A phenylalanine in a target loop marks this site, with hydrophobic surface to one side and a neighbouring arginine whose backbone is available for hydrogen bonding. The target is a 2-oxoglutarate-Fe(II)-dependent oxygenase superfamily protein from Pseudomonadota, and its partner is a 65-residue minibinder. Every structure and outcome here is a computed prediction, untested by experiment.

Target sequence: MRRLAERHDTTDVLVGRRPPPSPLIQAGGALVIPDLLSGGWFKALRREGLANRANATEQKKDHSDPGDWRTGDPARYLASAEAGPILDQIYADRGLISKLSGLAGGRLQPTGTRGSFSYYDRPGHFLGLHRDIKTCDVTLITCLERTEGTKPSGALRLYSKFFRAPLERVDRRGPHRDVNMKAGQSVLLLGGCIPHEVLPAAQGYRRAISVLCFEM

Starting binder: MKEKEIKLVKIDEDGNMRFKVKEPGDYDLPLIMFYLKRFMKIDIDDYLFYYEDDDYIKVEKIPKK

The predicted pose of the binder on its target:
């Protein structure tokens, strides 16, 4: 504000090439990464996540409430489990965090809370419209398994036009983007900014993901 | 090469900002946030972002508490 505080009207081209925006920004705040985890980390992570389904706790909330103006308190019906050792190792890896920071265009730090697994594998499993909590500026979601071919069942639906707008302004009939990853793909998401939901799972549908949160 | 043309056209006394966007697109809001954070050193946690009409973006301070 220093140089601009003296002017109430400015016609400069202030946003453009310098420096070029990060890959995450260029992707509109949601960047799909096909091969982020290599070397067998994905195989081990998938095994851990699918095994941890047995320890998952069902979460159910029938109605959305306002909650925090940014985050909301959405209706939901899904299963979740805490990270195991493999997801913990991935979350602590300096090389991965450095790569993700480059993709995001800023320094990412783990939040101090362990990662988790989420499961949408019973009819009607879903997560209502929300944004991620304040400490989760950037979210890494990795697909462990997903049933093919039943659009829009279980889709991660993003409302990028309402980036950092009050949740009540979101027009769910308006523009959106569905992210449907294959097993092994990840998305880096400005989940604290972009309103999003997971659409209801049809019968026989399965979606298992890992979730890591970063402050930026 | 497609250069994004976004101009800061107004800052009011309360620090609310208005941007004109020549060709609205999916990354306008993230790009403005990046610019405000990196070059103007603004704590973007204090601000809401919305389109006004198709080609203006308002960046408005969140009321305290």
């Amino acid at each position: 504000m220093r140089r601009l505080a003296e002017r109430h009207d400015t016609t400069d081209v202030l946003v453009g090439r310098r420096p070029p925006p990060s890959p995450l920004i260029q992707a509109g705040g949601a960047l799909v990464i096909p091969d982020l985890l290599s070397g067998g980390w994905f195989k081990a992570l998938r095994r851990e996540g699918l095994a941890n389904r047995a320890n998952a706790t069902e979460q159910k909330k029938d109605h959305s409430d306002p909650g925090d103006w940014r985050t909301g308190d959405p209706a939901r019906y899904l299963a979740s489990a805490e990270a195991g050792p493999i997801l913990d190792q991935i979350y602590a890896d300096r090389g991965l965090i450095s790569k993700l920071s480059g993709l995001a265009g800023g320094r990412l730090q783990p939040t101090g809370t362990r990662g988790s697994f989420s499961y949408y594998d019973r009819p009607g499993h879903f997560l209502g419209l929300h944004r991620d909590i304040k400490t989760c500026d950037v979210t890494l979601i990795t697909c462990l398994e997903r049933t093919e071919g039943t659009k829009p069942s279980g889709a991660l639906r993003l409302y990028s036009k309402f980036f950092r707008a009050p949740l009540e302004r979101v027009d769910r009939r308006g523009p959106h983007r569905d992210v449907n990853m294959k097993a092994g793909q990840s998305v880096l998401l400005l989940g604290g900014c972009i309103p999003h939901e997971v659409l209801p799972a049809a019968q026989g549908y399965r979606r298992a993901i890992s979730v890591l949160c970063f402050e930026m | 090469m497609k250069e994004k043309e976004i101009k800061l056209v107004k800052i009011d006394e309360d620090g609310n900002m208005r941007f004109k966007v020549k060709e609205p697109g999916d990354y306008d809001l993230p790009l403005i946030m990046f610019y405000l954070k990196r070059f103007m050193k603004i704590d973007i946690d204090d601000y809401l972002f919305y389109y006004e009409d198709d080609d203006y973006i308002k960046v408005e301070k969140i009321p305290k508490k």

The binder's helix lays Leu29, Pro30 and Met33 against target Phe163, and Leu31 and Phe34 against target Ile25. Its third strand pairs with the backbone of target Arg164 through Phe49. This is our first working design, and all mutations are in the binder.

The first candidate, Lys7Glu/Pro30Gln/Tyr35Phe, is predicted to bind far more weakly than the working design. Pro30 originally nestles against target Ile25, Gly28 and Phe163, Tyr35 lies on target Leu14 and Val15, and Lys7 grazes target Asp12. The variant cannot be placed reliably; glutamine may suit the nonpolar patch poorly, but the mutations are inseparable.

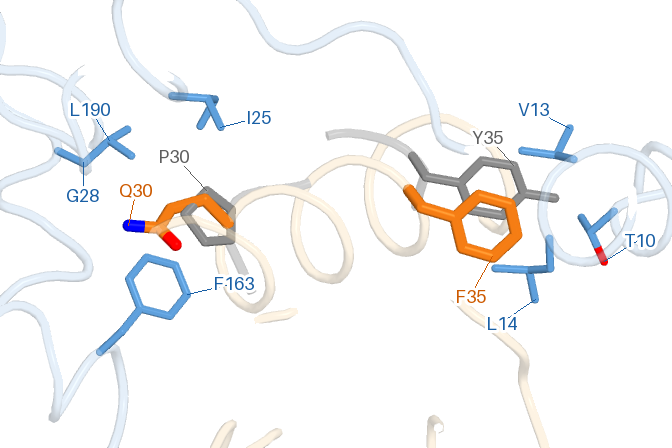
Pro30Gln and Tyr35Phe, with old side chains gray and new ones orange, beside target Leu14, Ile25 and Phe163 in blue. These views use one predicted model apiece and draw its polar contacts as dashes; the description keeps to bonds found in a majority of the models.

In predicted binding, Phe34Tyr/Phe39Arg/Phe49His is severely impaired. The three phenylalanines rest on target Ile25, the Arg18–Pro19 pair and Arg164, respectively. Each replacement is more polar, and Arg39 could repel target Arg18, though without a dependable pose this is conjecture.

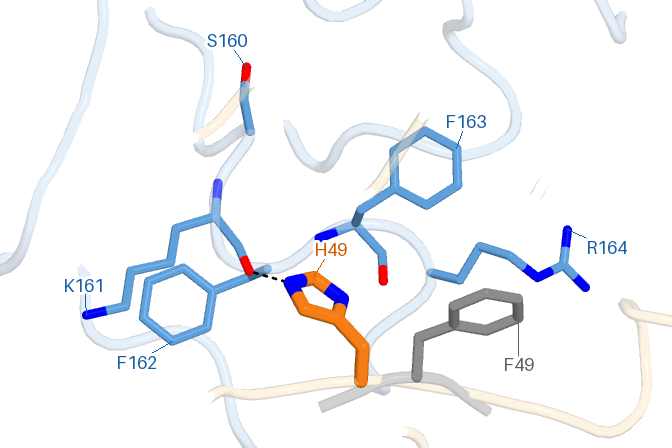
Phe49His beside the target loop from Ser160 to Arg164.

Modelled next is Lys7Arg/Leu29Ile/Phe39Tyr, and it appears to impair binding greatly. No trustworthy complex emerges. Lys7 is marginal to begin with, whereas Leu29 meets target Phe163 and Phe39 meets target Arg18 and Pro19. Isoleucine branches close to the backbone and may fit the helix less comfortably.

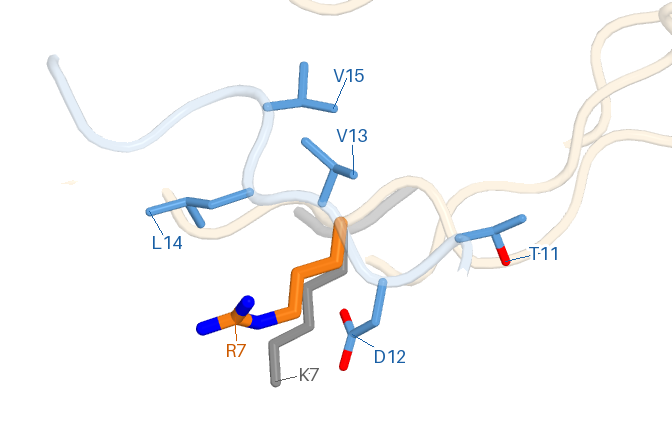
Lys7Arg alongside target Thr11 to Val15.

I read Lys4Arg/Leu8Phe/Met40Ser as a loss for predicted binding. Phe8 settles on target Thr10 and Thr11, which leucine only brushes, but positions 4 and 40 give up faint contacts with target Val15 and Leu4. The binder shifts, gaining hydrogen bonds to target Pro19 and Arg164 while its Tyr27 leaves target Gln26. These mixed changes offer no clear cause.

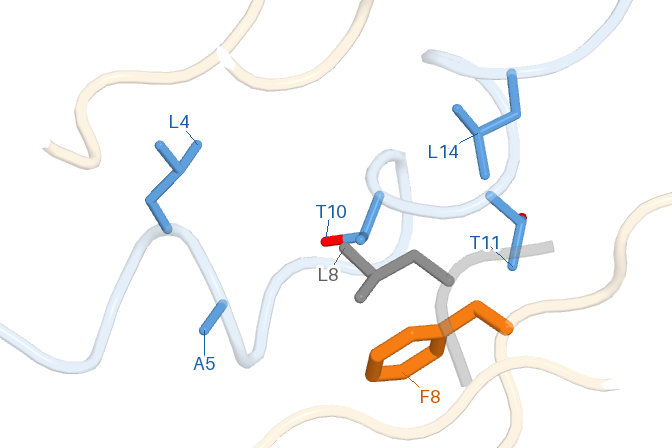
Leu8Phe near target Leu4, Thr10 and Thr11.

With Asp12Asn/Leu29Ile/Phe49Leu, computed binding deteriorates sharply relative to the working design. Binder Asp12 has no lasting contact, but Leu29 and Phe49 lie against target Phe163 and Arg164. Reshaping both may disturb the fit around that loop, although the new placement is too uncertain to tell.

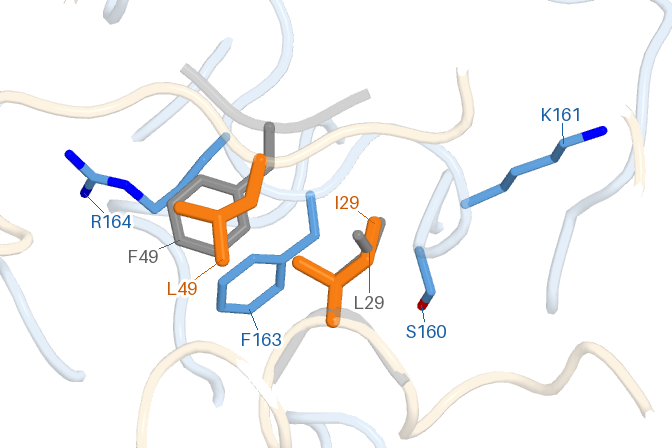
Phe49Leu and Leu29Ile around target Phe163 and Arg164.

Arg38Phe/Phe49Ile/Asp53Ala is a stronger predicted binder than the working design. Position 38 trades a hydrogen bond to the backbone of target Gly105 for packing against target Met216, a good partner for an aromatic ring. Ile49 keeps both backbone pairing and packing with target Arg164, and position 53 stays out of contact. Binder Pro30 and Phe34 now reach target Leu190, while binder Tyr51 leaves target Lys161. A broader hydrophobic interface plausibly explains the gain, and all three mutations carry forward.

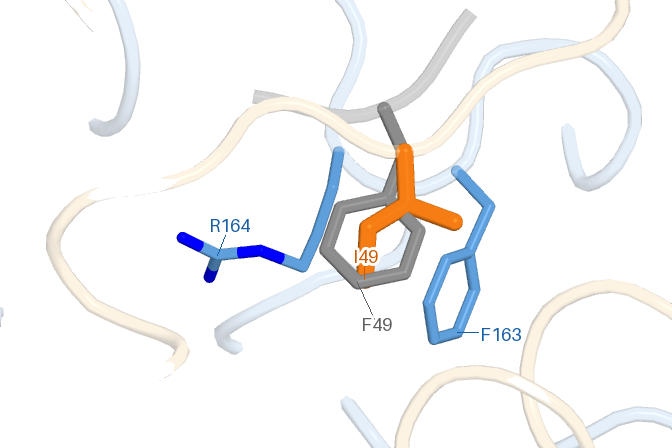
Phe49Ile next to target Phe163 and Arg164.

The candidate Asp26Tyr/Tyr27Lys/Tyr47Trp is expected to bind more weakly than this new working design. Tyr26 reaches target Ser160 and Lys161, where aspartate only skims target Gly28, and Trp47 retains the backbone bond to target Arg164. Lys27 exchanges ring packing against target Ile25 and Gln26 for a bond to the Gln26 backbone and contact with Gly28. Despite a new salt bridge to target Lys134, the helix loses contacts with target Leu190 and Met216, which may be the greater cost.

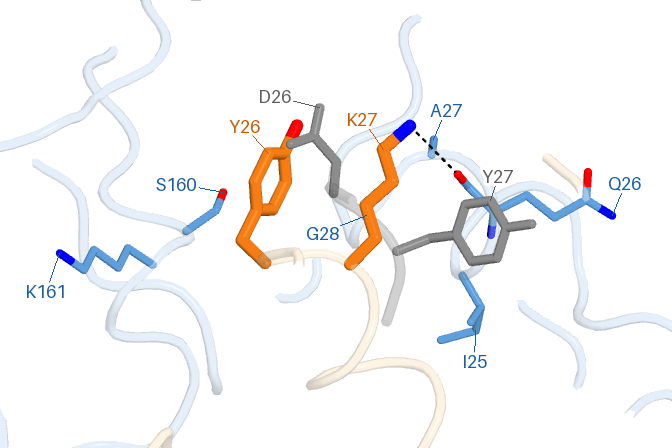
Tyr27Lys and Asp26Tyr with target Ile25 to Gly28, Ser160 and Lys161.

As for Leu29Glu/Leu31Ala/Ile44Glu, modelled binding is badly impaired, with no reliable pose. The leucines normally cover target Phe163 and Ile25, so charging one and truncating the other probably removes useful nonpolar packing. Ile44 bonds to target Arg164 through its backbone, leaving the side chain's role unclear.

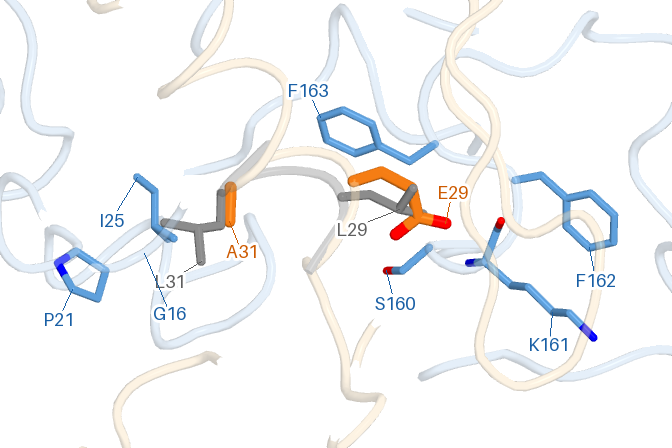
Leu29Glu and Leu31Ala, superimposed on the earlier design's pose, near target Pro21, Ile25 and Phe163.

Here the model is Leu31Phe/Met33Ile/Ile44Glu, and it appears to weaken binding drastically. In the working design, Leu31 touches target Ile25, and Met33 lies among target Phe163, Leu190 and Cys193. Bulkier or stiffer replacements may fit poorly, but no credible pose shows this, and the recurring Ile44Glu is also suspect.

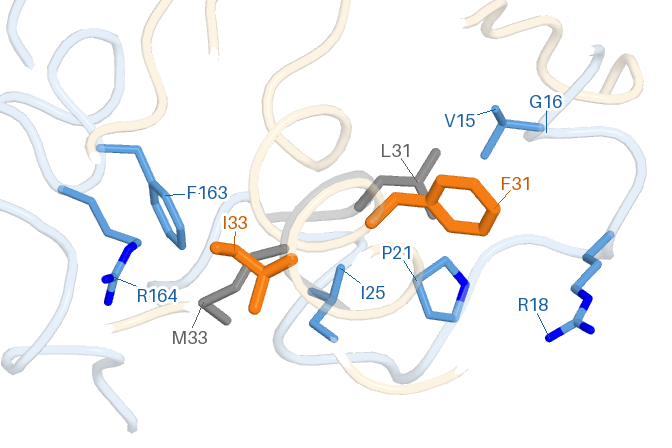
Leu31Phe and Met33Ile facing target Pro21, Ile25 and Phe163.

To my eye, Asp26Tyr/Phe39Tyr/Tyr50Arg is a large predicted loss. Asp26 is peripheral and Phe39 now lacks a stable contact, while Tyr50 rests on target Ala165. Arginine there could be repelled by nearby target Arg169, though the variant's placement is unresolved.

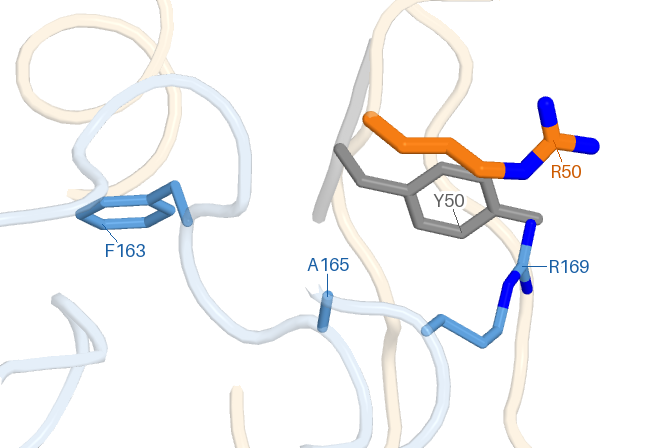
Tyr50Arg near target Phe163, Ala165 and Arg169.

With Lys10Glu/Ile11Lys/Leu48Tyr, predicted binding improves over the working design. Glu10 picks up target Met1, while Lys11 surrenders isoleucine's packing against target Leu4, Ala5 and His8 and merely brushes Arg2. Tyr48 takes over leucine's place against target Trp69 and Pro166, and binder Met33 loses target Cys193. An aromatic face suits tryptophan and proline rings, but its contribution is not isolated. All three mutations join the working design.

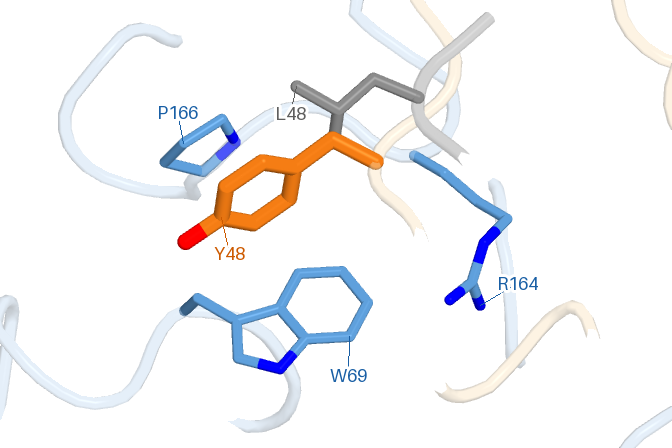
Leu48Tyr with target Trp69, Arg164 and Pro166.

As a variant of that design, Glu3Asp/Glu5Gln/Ile49Thr is a much weaker predicted binder. Asp3 loses target Val15, and position 5 remains uninvolved. Thr49 preserves the backbone pairing with target Arg164 but loses the packing, suggesting that pairing alone is insufficient. Binder Phe34 also comes off target Ala104 and Leu190, and Phe38 off target Met216.

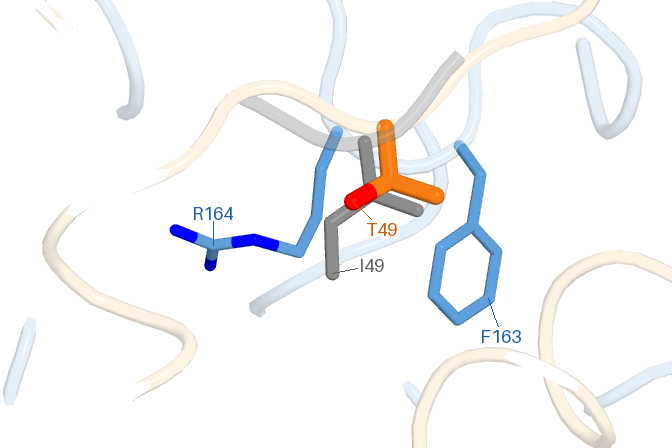
Ile49Thr beside target Phe163 and Arg164.

The candidate Phe34Ala/Tyr47Phe/Asp54Pro is predicted to bind about as strongly as the working design. Ala34 keeps target Ile25 and adds Pro19, but relinquishes Ala104, Gly105, Leu190 and Met216. Binder Lys37 and Phe38 gain packing against target Met216 and Gly106, respectively, perhaps compensating. Phe47 retains its backbone bond, and position 54 stays off the interface. The mutations are not kept.

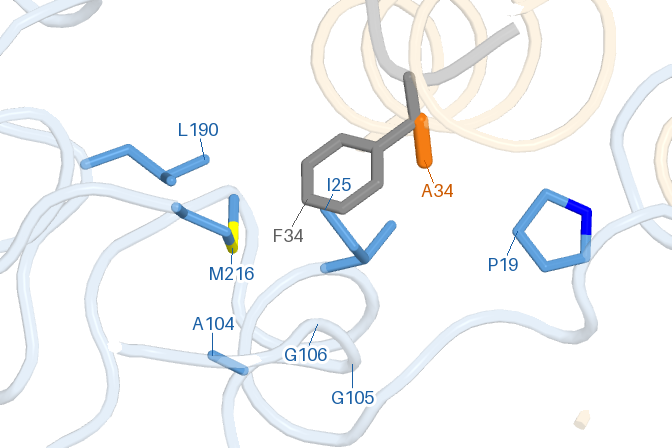
Phe34Ala among target Pro19, Ile25, Gly105, Leu190 and Met216.

In computed binding, Glu3Tyr/Lys4Glu/Arg18Leu is essentially unchanged. Position 3 moves from target Val15 to Arg18, Pro20 and Pro21, and bonds to the target's Pro19 backbone. Glu4 loses target Leu14 as binder Tyr35 gains it, and binder position 18 makes no lasting contact. The extra contacts bring no evident benefit, so the working design stands.

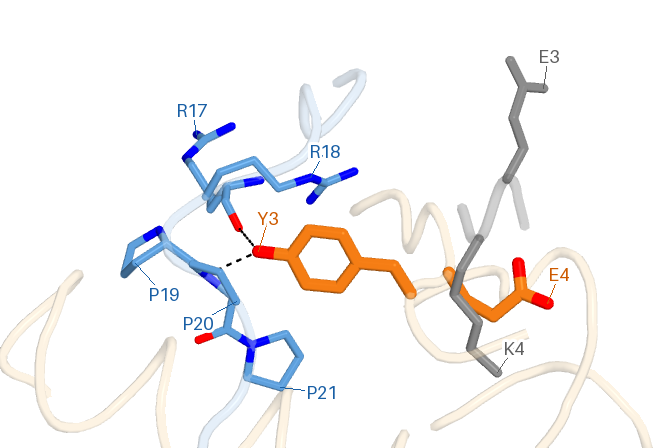
Glu3Tyr and Lys4Glu near target Arg17 to Pro21, with the old binder superimposed on the new pose.

Modelling Glu5Lys/Leu8Phe/Leu29His suggests that it impairs binding severely. Lys5 remains out of contact, and Phe8 meets target Val13 instead of grazing Thr11. His29 still touches target Phe163 and adds Lys161 and a bond to the Ser160 backbone, while binder Met33 regains target Cys193. The contacts do not explain the loss, though burying a polar ring may be costly.

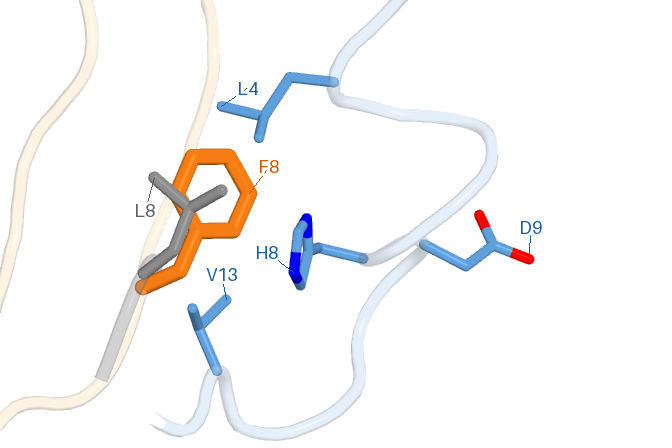
Leu8Phe near target Leu4, His8 and Val13, with the old binder overlaid on the new pose.

The best design therefore combines Arg38Phe/Phe49Ile/Asp53Ala with Lys10Glu/Ile11Lys/Leu48Tyr. It is predicted to bind far better than the start, with a confidently modelled interface.

Final binder: MKEKEIKLVEKDEDGNMRFKVKEPGDYDLPLIMFYLKFFMKIDIDDYYIYYEADDYIKVEKIPKK

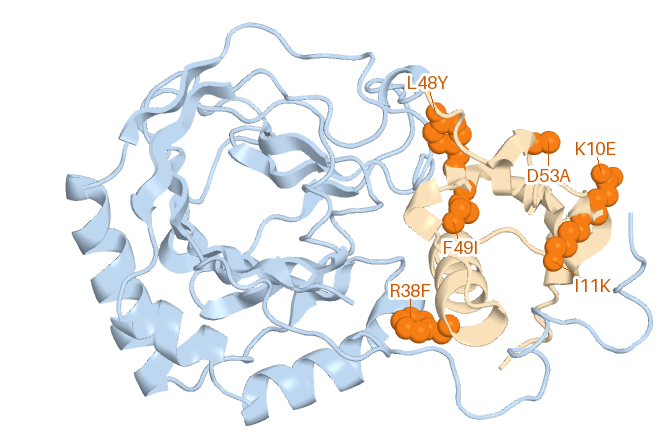
The final complex, with the target pale blue, the binder pale orange and side chains that differ from the start as orange spheres.

The predictions favor a hydrophobic helix face: binder Leu29, Pro30 and Met33 against target Phe163, Tyr27 and Leu31 against target Ile25, and Phe38 against target Met216. Binder Phe34 reaches widely, yet alanine is tolerated there in one combination. They also favor backbone bonds from binder positions 44, 47 and 49 to target Arg164, with a nonpolar side chain such as isoleucine at 49 and tyrosine at 48 against target Trp69 and Pro166.

They disfavor polar replacements at binder positions 30 and 49, and charge at 27, 44 or 50. Every candidate replacing Leu29 fares much worse, even with isoleucine. Because the mutations come in groups, these preferences remain inferences, but added peripheral contacts or hydrogen bonds alone are a poor guide to stronger predicted binding.